The target is the large ribosomal subunit protein bL21 from Agathobacter rectalis.

Target sequence: MYAIIATGGKQYKVSEGDIITIEKLGVEAGEKVTFDQVLVVGGDDLKVGDPTVAGATVEASVVKEGRAKKVIVYKYKRKTGYHKKNGHRQAFTQVKIEKING

Starting nanobody, numbered sequentially along the chain: QVQLQESGGGLVQTGGSLRLSCKASGRTFGILIMAWSRQAPGKQREFVASILLRLGVSYYSGSVKGRFTVSRDNAKETVYLQMNDLKPEDSAVYYCAAAYIQNPKAPDGEYAYWGRGTQVTVSS

In silico complex, binder last:
Amino acid sequence: MYAIIATGGKQYKVSEGDIITIEKLGVEAGEKVTFDQVLVVGGDDLKVGDPTVAGATVEASVVKEGRAKKVIVYKYKRKTGYHKKNGHRQAFTQVKIEKING
Amino acid sequence: QVQLQESGGGLVQTGGSLRLSCKASGRTFGILIMAWSRQAPGKQREFVASILLRLGVSYYSGSVKGRFTVSRDNAKETVYLQMNDLKPEDSAVYYCAAAYIQNPKAPDGEYAYWGRGTQVTVSS
Repeated sequence: MYAIIATGGKQYKVSEGDIITIEKLGVEAGEKVTFDQVLVVGGDDLKVGDPTVAGATVEASVVKEGRAKKVIVYKYKRKTGYHKKNGHRQAFTQVKIEKING
Repeated sequence: QVQLQESGGGLVQTGGSLRLSCKASGRTFGILIMAWSRQAPGKQREFVASILLRLGVSYYSGSVKGRFTVSRDNAKETVYLQMNDLKPEDSAVYYCAAAYIQNPKAPDGEYAYWGRGTQVTVSS
């Protein structure tokens, strides 16, 4: 059995035991969270939402949170050097899919 | 600037169910999280559940997990709390709260808006 969930403007095809990386939630590792935007539940029977499958949820546990590696952009000039360091990092949460409630 | 109005409270027997609603009105743009807290007489207000409105992700206190479900209808600007298998210790005034920050474990002081509360009483 699998589900397609939507969160943060992205869709994820998931099965129990999968680990996915999503937008940062602000929870600690080991905490449990529930996704309520289930677009499809697939397997033996197919359920397609309009736009979501009524009553379907996906339960997950937080594996870790963090920020992606910093991307640093330098502008170099032969005489003056550079003025600005671009250092933004994409915050993320990694979760393990524990249960699909279809 | 934002008003939160809870409804759906009442008297119910142990093992029963209730569904609370919280309608947000006013300048609701930019609210990232809504939550339910509750306060029993003589006790501090305690977290019940929260939902990240854009992400559709919910978080529950241990005492209600598996019995309560928070959900939302963004088109109606409404959040719900479905309470099943109610126990006398669930009796409290239930408050809705909203914030511009995205922290599902945010303490009460980080919520910008609170409703007036709705009473839930669970009898034996």

All structures and binding effects described here are computed predictions, not measurements.

## Trial 1: Arg54Phe and Lys105Glu

Swapping Arg54Phe in CDR2 and Lys105Glu in CDR3 gives a poorer predicted binder than the starting design. Binder Arg54 originally forms a salt bridge with target Glu23, and Lys105 with target Glu28 and Glu31. The variant cannot be placed reliably on the target. Lost charge pairing is a likely cause, though the two effects cannot be separated.

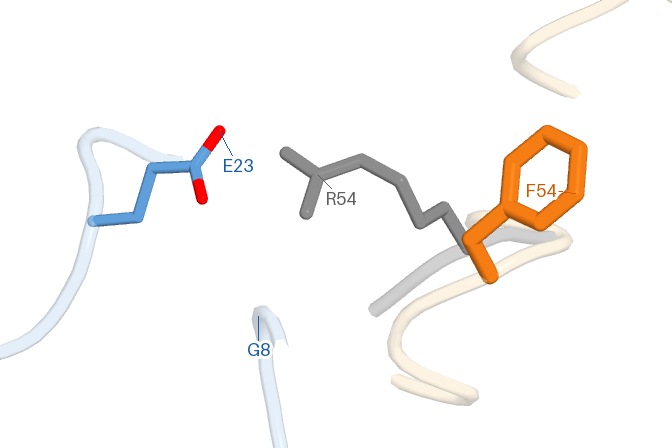
Arg54Phe, overlaid on the earlier pose near target Gly8 and Glu23, with the old side chain gray, the new one orange and target residues blue. The close-ups each come from a single predicted structure, whose polar contacts are dashed; the description keeps to bonds found in a majority of the models.

## Trial 2: Gly56Tyr

With Gly56Tyr in CDR2, predicted binding is about the same, so the starting design stays. The tyrosine keeps the backbone hydrogen bond to target Asp36 and rests against target Gln37, but the binder's framework Arg72 loses its salt bridge to Asp36. Gain and loss may cancel.

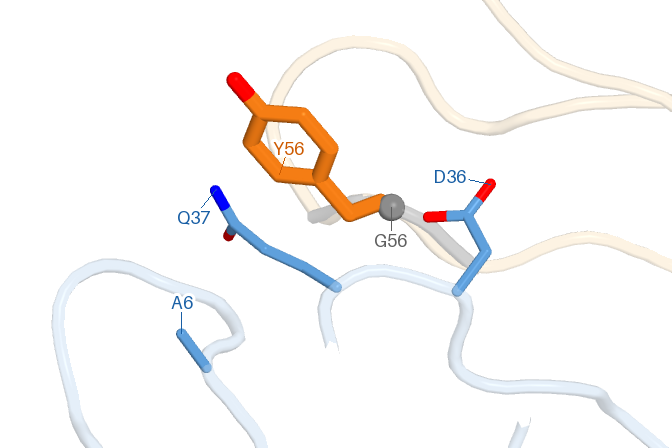
Gly56Tyr beside target Ala6, Asp36 and Gln37.

## Trial 3: Gln102Tyr

The CDR3 variant Gln102Tyr is predicted to bind worse and is dropped. Glutamine hydrogen-bonds to the backbone of target Lys24, whereas tyrosine leaves the binding mode uncertain. A rigid ring may be unable to put its polar group in the same place.

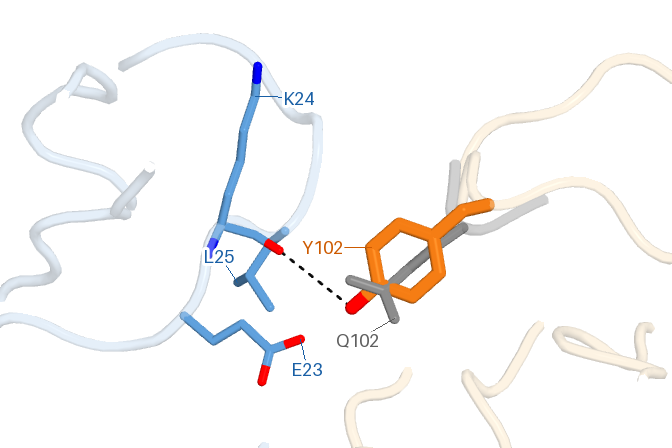
Gln102Tyr near target Glu23, Lys24 and Leu25.

## Trial 4: Phe29Ser

Phe29Ser in CDR1 leaves predicted binding essentially unchanged and is not kept. Neither residue touches the target consistently, which probably explains why so large a chemical change matters so little.

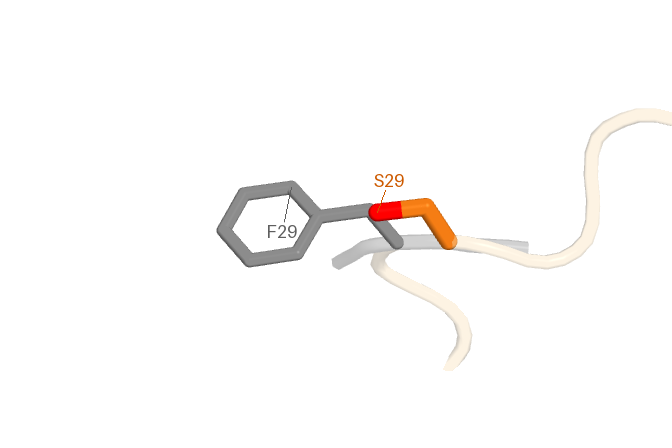
Phe29Ser, with no target residue close enough to draw.

## Trial 5: Leu55Ile

Leu55Ile in CDR2 makes a far poorer predicted binder and is set aside. The leucine lies against target Glu23 and has a backbone hydrogen bond with target Thr7. With isoleucine, no dependable complex emerges. Both side chains are the same size, so shape is the likely issue: isoleucine branches closer to the backbone.

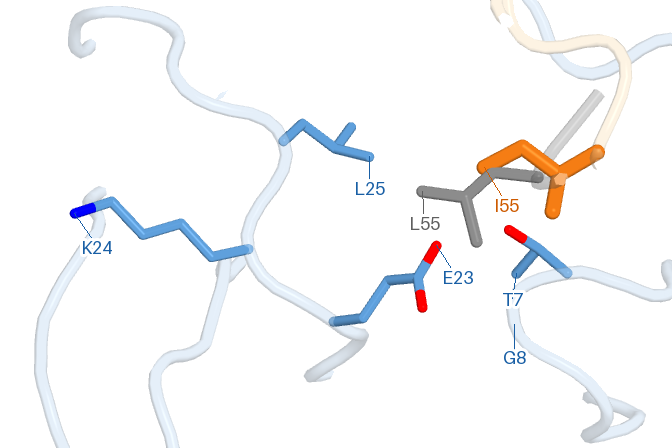
Leu55Ile among target Thr7, Glu23 and Leu25.

## Trial 6: Leu52Arg

A design carrying Leu52Arg in CDR2 is predicted to bind much worse and is discarded. The leucine only grazes target Leu25, yet the arginine variant has no clear placement. Even a lightly contacting position may be unable to hold a long, charged side chain beside a hydrophobic residue.

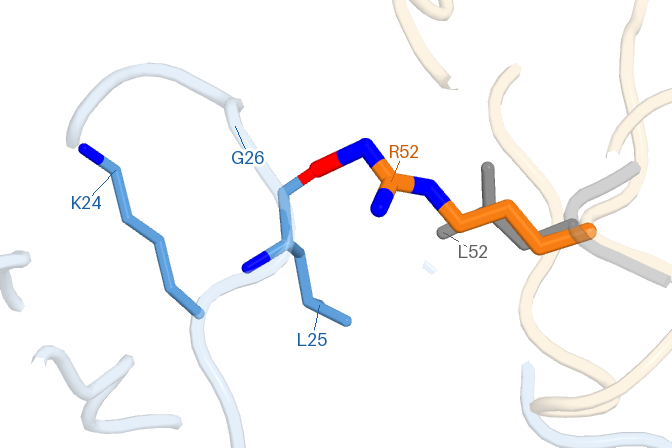
Leu52Arg next to target Lys24, Leu25 and Gly26.

## Trial 7: Val57Phe

Val57Phe in CDR2 yields a much poorer predicted binder, so valine stays. It nestles against the hydrophobic target residues Leu25, Val33 and Phe35. Phenylalanine is also hydrophobic, but gives no trustworthy fit, suggesting that this patch lacks room for a ring.

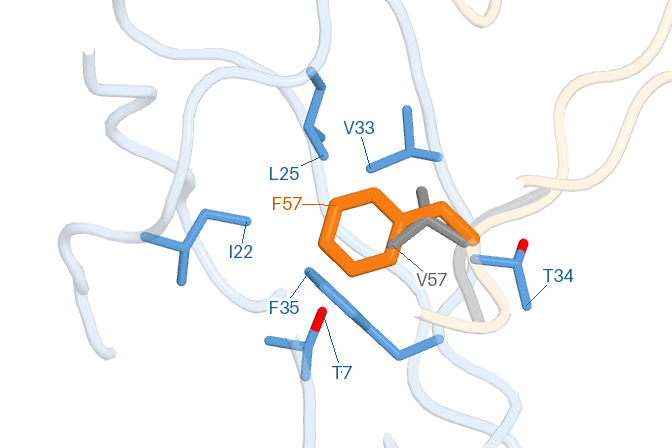
Val57Phe, overlaid on the earlier pose, with target Leu25, Val33 and Phe35.

## Trial 8: Arg54Lys

With Arg54Lys, the nanobody is predicted to bind worse, and arginine is retained. Lysine could in principle preserve the salt bridge to target Glu23, but the complex becomes uncertain. Positive charge alone seems insufficient, and arginine's reach or its broad hydrogen-bonding tip may matter.

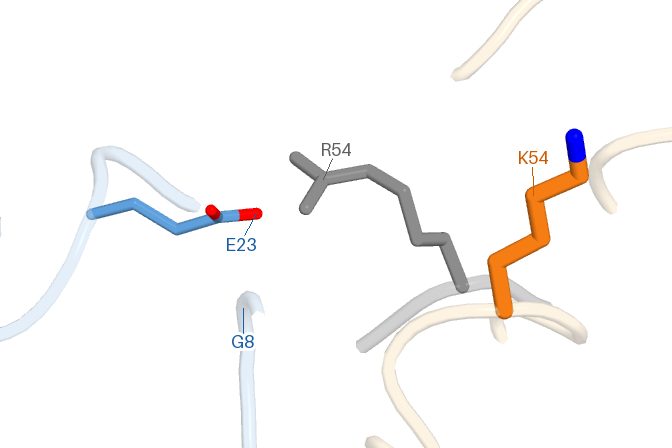
Arg54Lys near target Gly8 and Glu23.

## Trial 9: Gly56Asn and Ser58Ala

Together, Gly56Asn and Ser58Ala in CDR2 give a far poorer predicted binder, and neither is kept. Binder Gly56 and Ser58 pair backbone to backbone with target Asp36 and Thr34 respectively, and the serine hydroxyl also bonds to the Thr34 backbone. The variant lacks a reliable pose. Losing that hydroxyl may contribute, but so may adding asparagine.

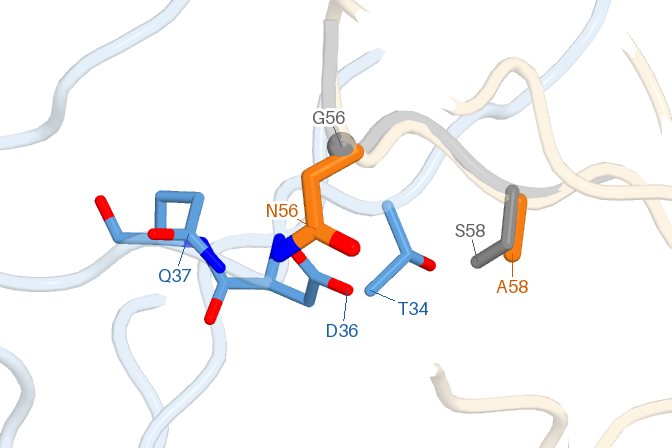
Gly56Asn and Ser58Ala, overlaid on the earlier pose, with target Thr34, Asp36 and Gln37.

## Trial 10: Asn103Ser

Asn103Ser in CDR3 produces a better predicted binder, which becomes the best design so far. Asparagine brushes target Gly26, and serine lightly touches both Gly26 and Leu25. Next door, binder Gln102 trades its hydrogen bond to the target's Lys24 backbone for one to Glu23. The smaller residue may help indirectly, by letting the loop settle differently.

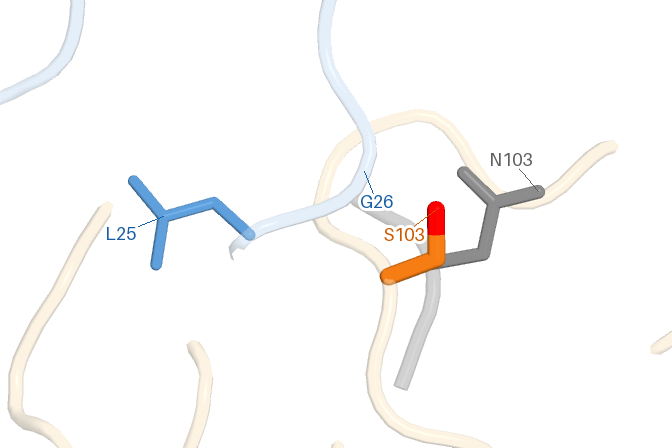
Asn103Ser beside target Leu25 and Gly26.

## Trial 11: Tyr59Arg and Gln102Met

The combination of Tyr59Arg in CDR2 and Gln102Met is predicted to bind far worse than the best design so far and is dropped. Binder Tyr59 leans on target Glu31 and hydrogen-bonds to it, while Gln102 bonds to target Glu23. The variant cannot be positioned with confidence. Arginine lacks the ring and methionine the amide, and either loss could be responsible.

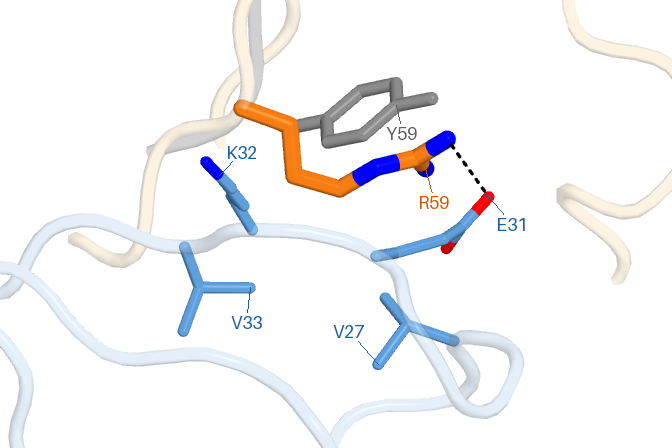
Tyr59Arg near target Val27, Glu31, Lys32 and Val33.

## Trial 12: Gly56Val

Gly56Val makes a much poorer predicted binder and is not carried forward. Glycine's backbone bond to target Asp36 gives way to an uncertain interface. Since tyrosine is tolerated here, size alone is an unlikely cause. Valine's branching next to the backbone may disfavor the local conformation.

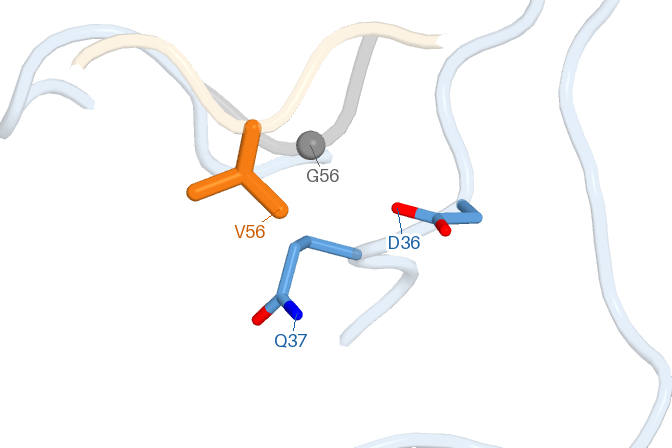
Gly56Val beside target Asp36 and Gln37.

## Trial 13: Ser58Arg

With Ser58Arg, the design is predicted to bind much better, and the swap joins Asn103Ser in the best design so far. The backbone pairing with target Thr34 survives. In place of serine's hydroxyl bond, arginine lies along target Asp36 and forms a salt bridge with it. Adding a charge pair while preserving the backbone contact plausibly explains the gain.

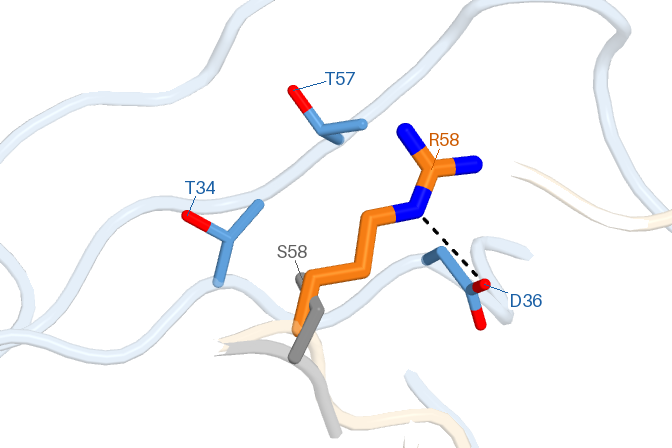
Ser58Arg with target Thr34, Asp36 and Thr57.

## Trial 14: Val57Ser and Tyr59Phe

Pairing Val57Ser with Tyr59Phe gives a far poorer predicted binder, and both are discarded. Serine puts a small polar group where valine meets target Leu25, Val33 and Phe35. Phenylalanine removes the hydroxyl suited to bonding with target Glu31. No convincing complex results, and the trial cannot show which loss matters more.

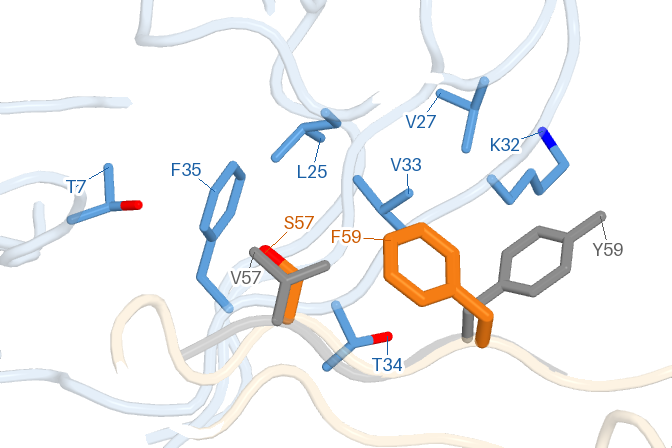
Val57Ser and Tyr59Phe, overlaid on the earlier pose, with target Leu25, Val27, Val33 and Phe35.

## Trial 15: Pro104Leu

Pro104Leu in CDR3 gives a better predicted binder, now the best design so far. Like proline, leucine sits against target Leu25 and Val27, but it adds a backbone hydrogen bond with Leu25. Proline has no backbone NH, so replacing it may supply a missing donor. Elsewhere, binder Leu52 gains packing against target Leu25, and binder Leu55 gains packing against Glu23 and a backbone hydrogen bond with Gln37.

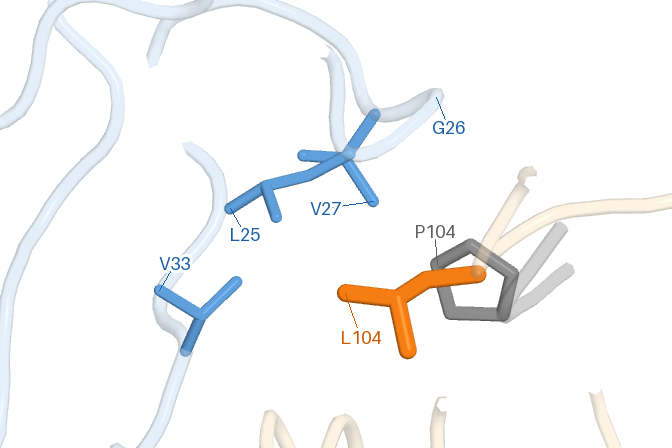
Pro104Leu among target Leu25, Gly26, Val27 and Val33.

## Trial 16: Leu55Glu and Lys105Phe

The variant with Leu55Glu and Lys105Phe is predicted to bind much worse and is set aside. Binder Leu55 rests on target Glu23, where a glutamate could be repelled. Binder Lys105 pairs with the backbone of target Gly26 and forms salt bridges to Glu28 and Glu31, bridges that phenylalanine cannot make. The new pose is unresolved, and either swap could be at fault.

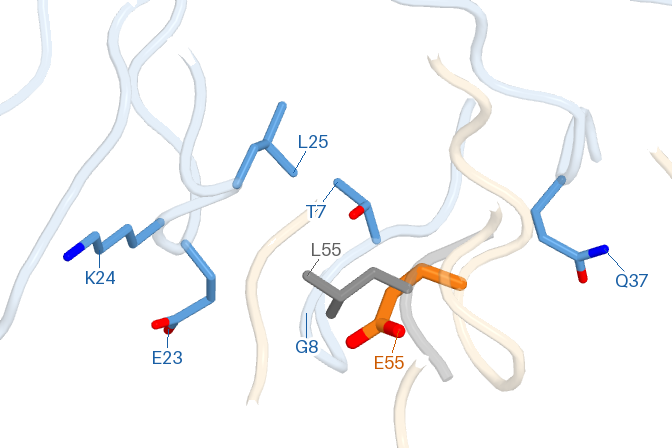
Leu55Glu near target Thr7, Glu23 and Gln37.

## Trial 17: Gly56Tyr

Applied to the best design so far, Gly56Tyr again leaves predicted binding about level and is not kept. Tyrosine retains the backbone bond to target Asp36 and adds contact with Gln37. That gain may be offset by the loss of binder Leu55's bond to Gln37 and binder Arg72's salt bridge to Asp36.

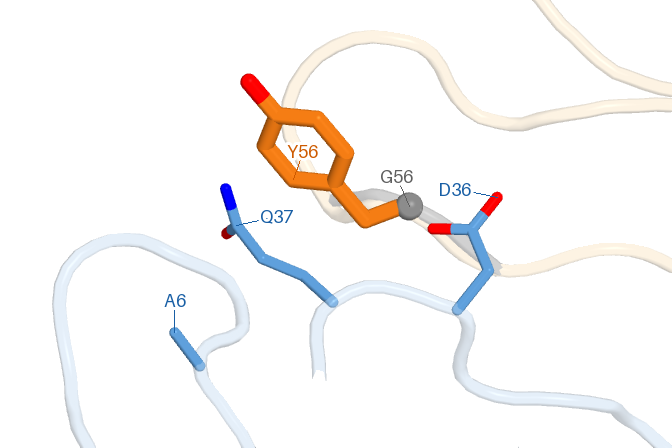
Gly56Tyr with target Ala6, Asp36 and Gln37.

## Trial 18: Gly56Tyr and Arg58Ser

Combining Gly56Tyr with Arg58Ser yields a better predicted binder, and both swaps enter the best design so far. Binder Tyr56 lies against target Gln37 but lacks glycine's backbone bond to Asp36. Binder Ser58 gives up arginine's Asp36 contacts and restores the hydroxyl bond to the target's Thr34 backbone. The binder also loses Leu55's bond to Gln37, Arg72's bridge to Asp36 and Leu104's packing against Leu25.

These contacts do not explain the improvement. The two positions appear coupled: arginine at 58 is favored alongside Gly56, but serine seems preferable alongside Tyr56.

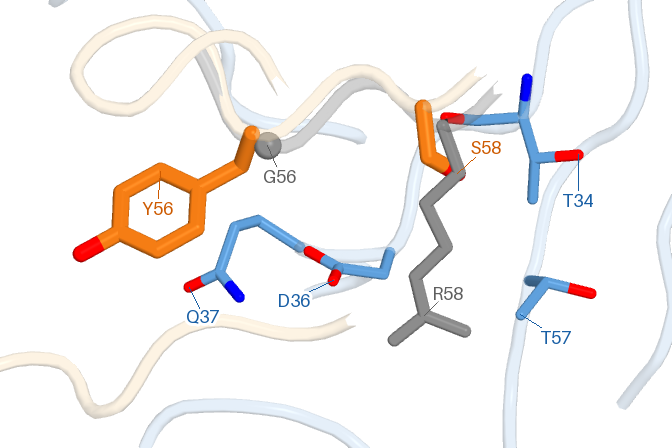
Gly56Tyr and Arg58Ser with target Thr34, Asp36, Gln37 and Thr57.

## Trial 19: Leu104Arg

With Leu104Arg, the nanobody is predicted to bind far worse, so leucine stays. It contacts target Val27 and bonds to the backbone of Leu25, whereas the arginine variant finds no reliable placement. Arginine also has a backbone NH, so its charge or length beside this hydrophobic surface is the likelier problem.

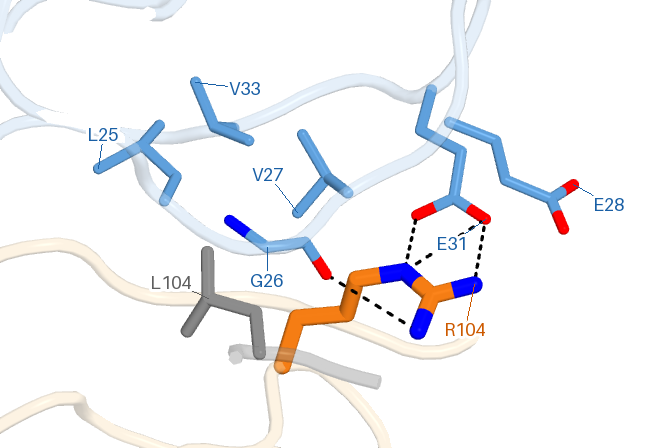
Leu104Arg near target Leu25, Val27, Glu28 and Glu31.

## The final design and what the target wants

The best design overall comes from trial 18. It carries Gly56Tyr, Asn103Ser and Pro104Leu, with position 58 back at serine. It is predicted to bind far better than the starting design, and its interface is modelled with confidence.

Final sequence: QVQLQESGGGLVQTGGSLRLSCKASGRTFGILIMAWSRQAPGKQREFVASILLRLYVSYYSGSVKGRFTVSRDNAKETVYLQMNDLKPEDSAVYYCAAAYIQSLKAPDGEYAYWGRGTQVTVSS

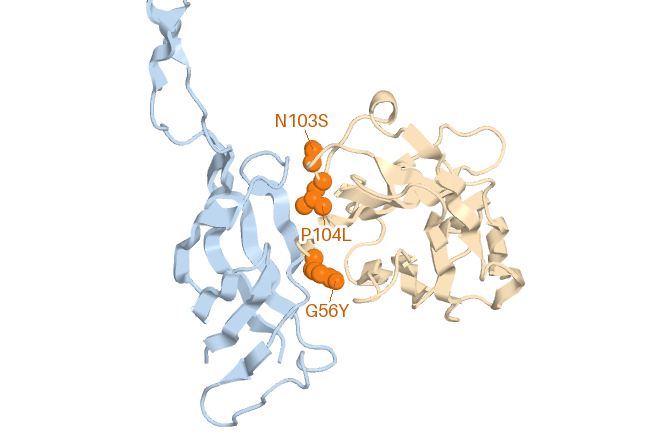
The final complex, with the target pale blue, the binder pale orange and side chains that differ from the start as orange spheres.

The predictions favor a binder whose CDR2 and CDR3 cover a hydrophobic patch with closely fitting aliphatic side chains. Binder Val57 meets target Leu25, Val33 and Phe35, binder Leu52 meets Leu25, and binder Leu104 meets Val27. Nearby, position 55 favors leucine against target Glu23.

The surrounding target glutamates favor positive or hydrogen-bonding partners: binder Arg54 and Gln102 for Glu23, Lys105 for Glu28 and Glu31, and Tyr59 for Glu31. Positions 59 and 105 are changed only in paired swaps, so their individual importance is less certain.

The target's backbone offers further anchors: Thr34 for binder Ser58, Leu25 for Leu104, and Gly26 for Ser103 and Lys105. Binder positions 56 and 58 are best chosen together, with tyrosine and serine the most favored pair tried.

The predictions argue against arginine at 52 or 104, aromatic bulk at 57 or 102, branching next to the backbone at 55 or 56, and even the conservative replacement of Arg54 by lysine.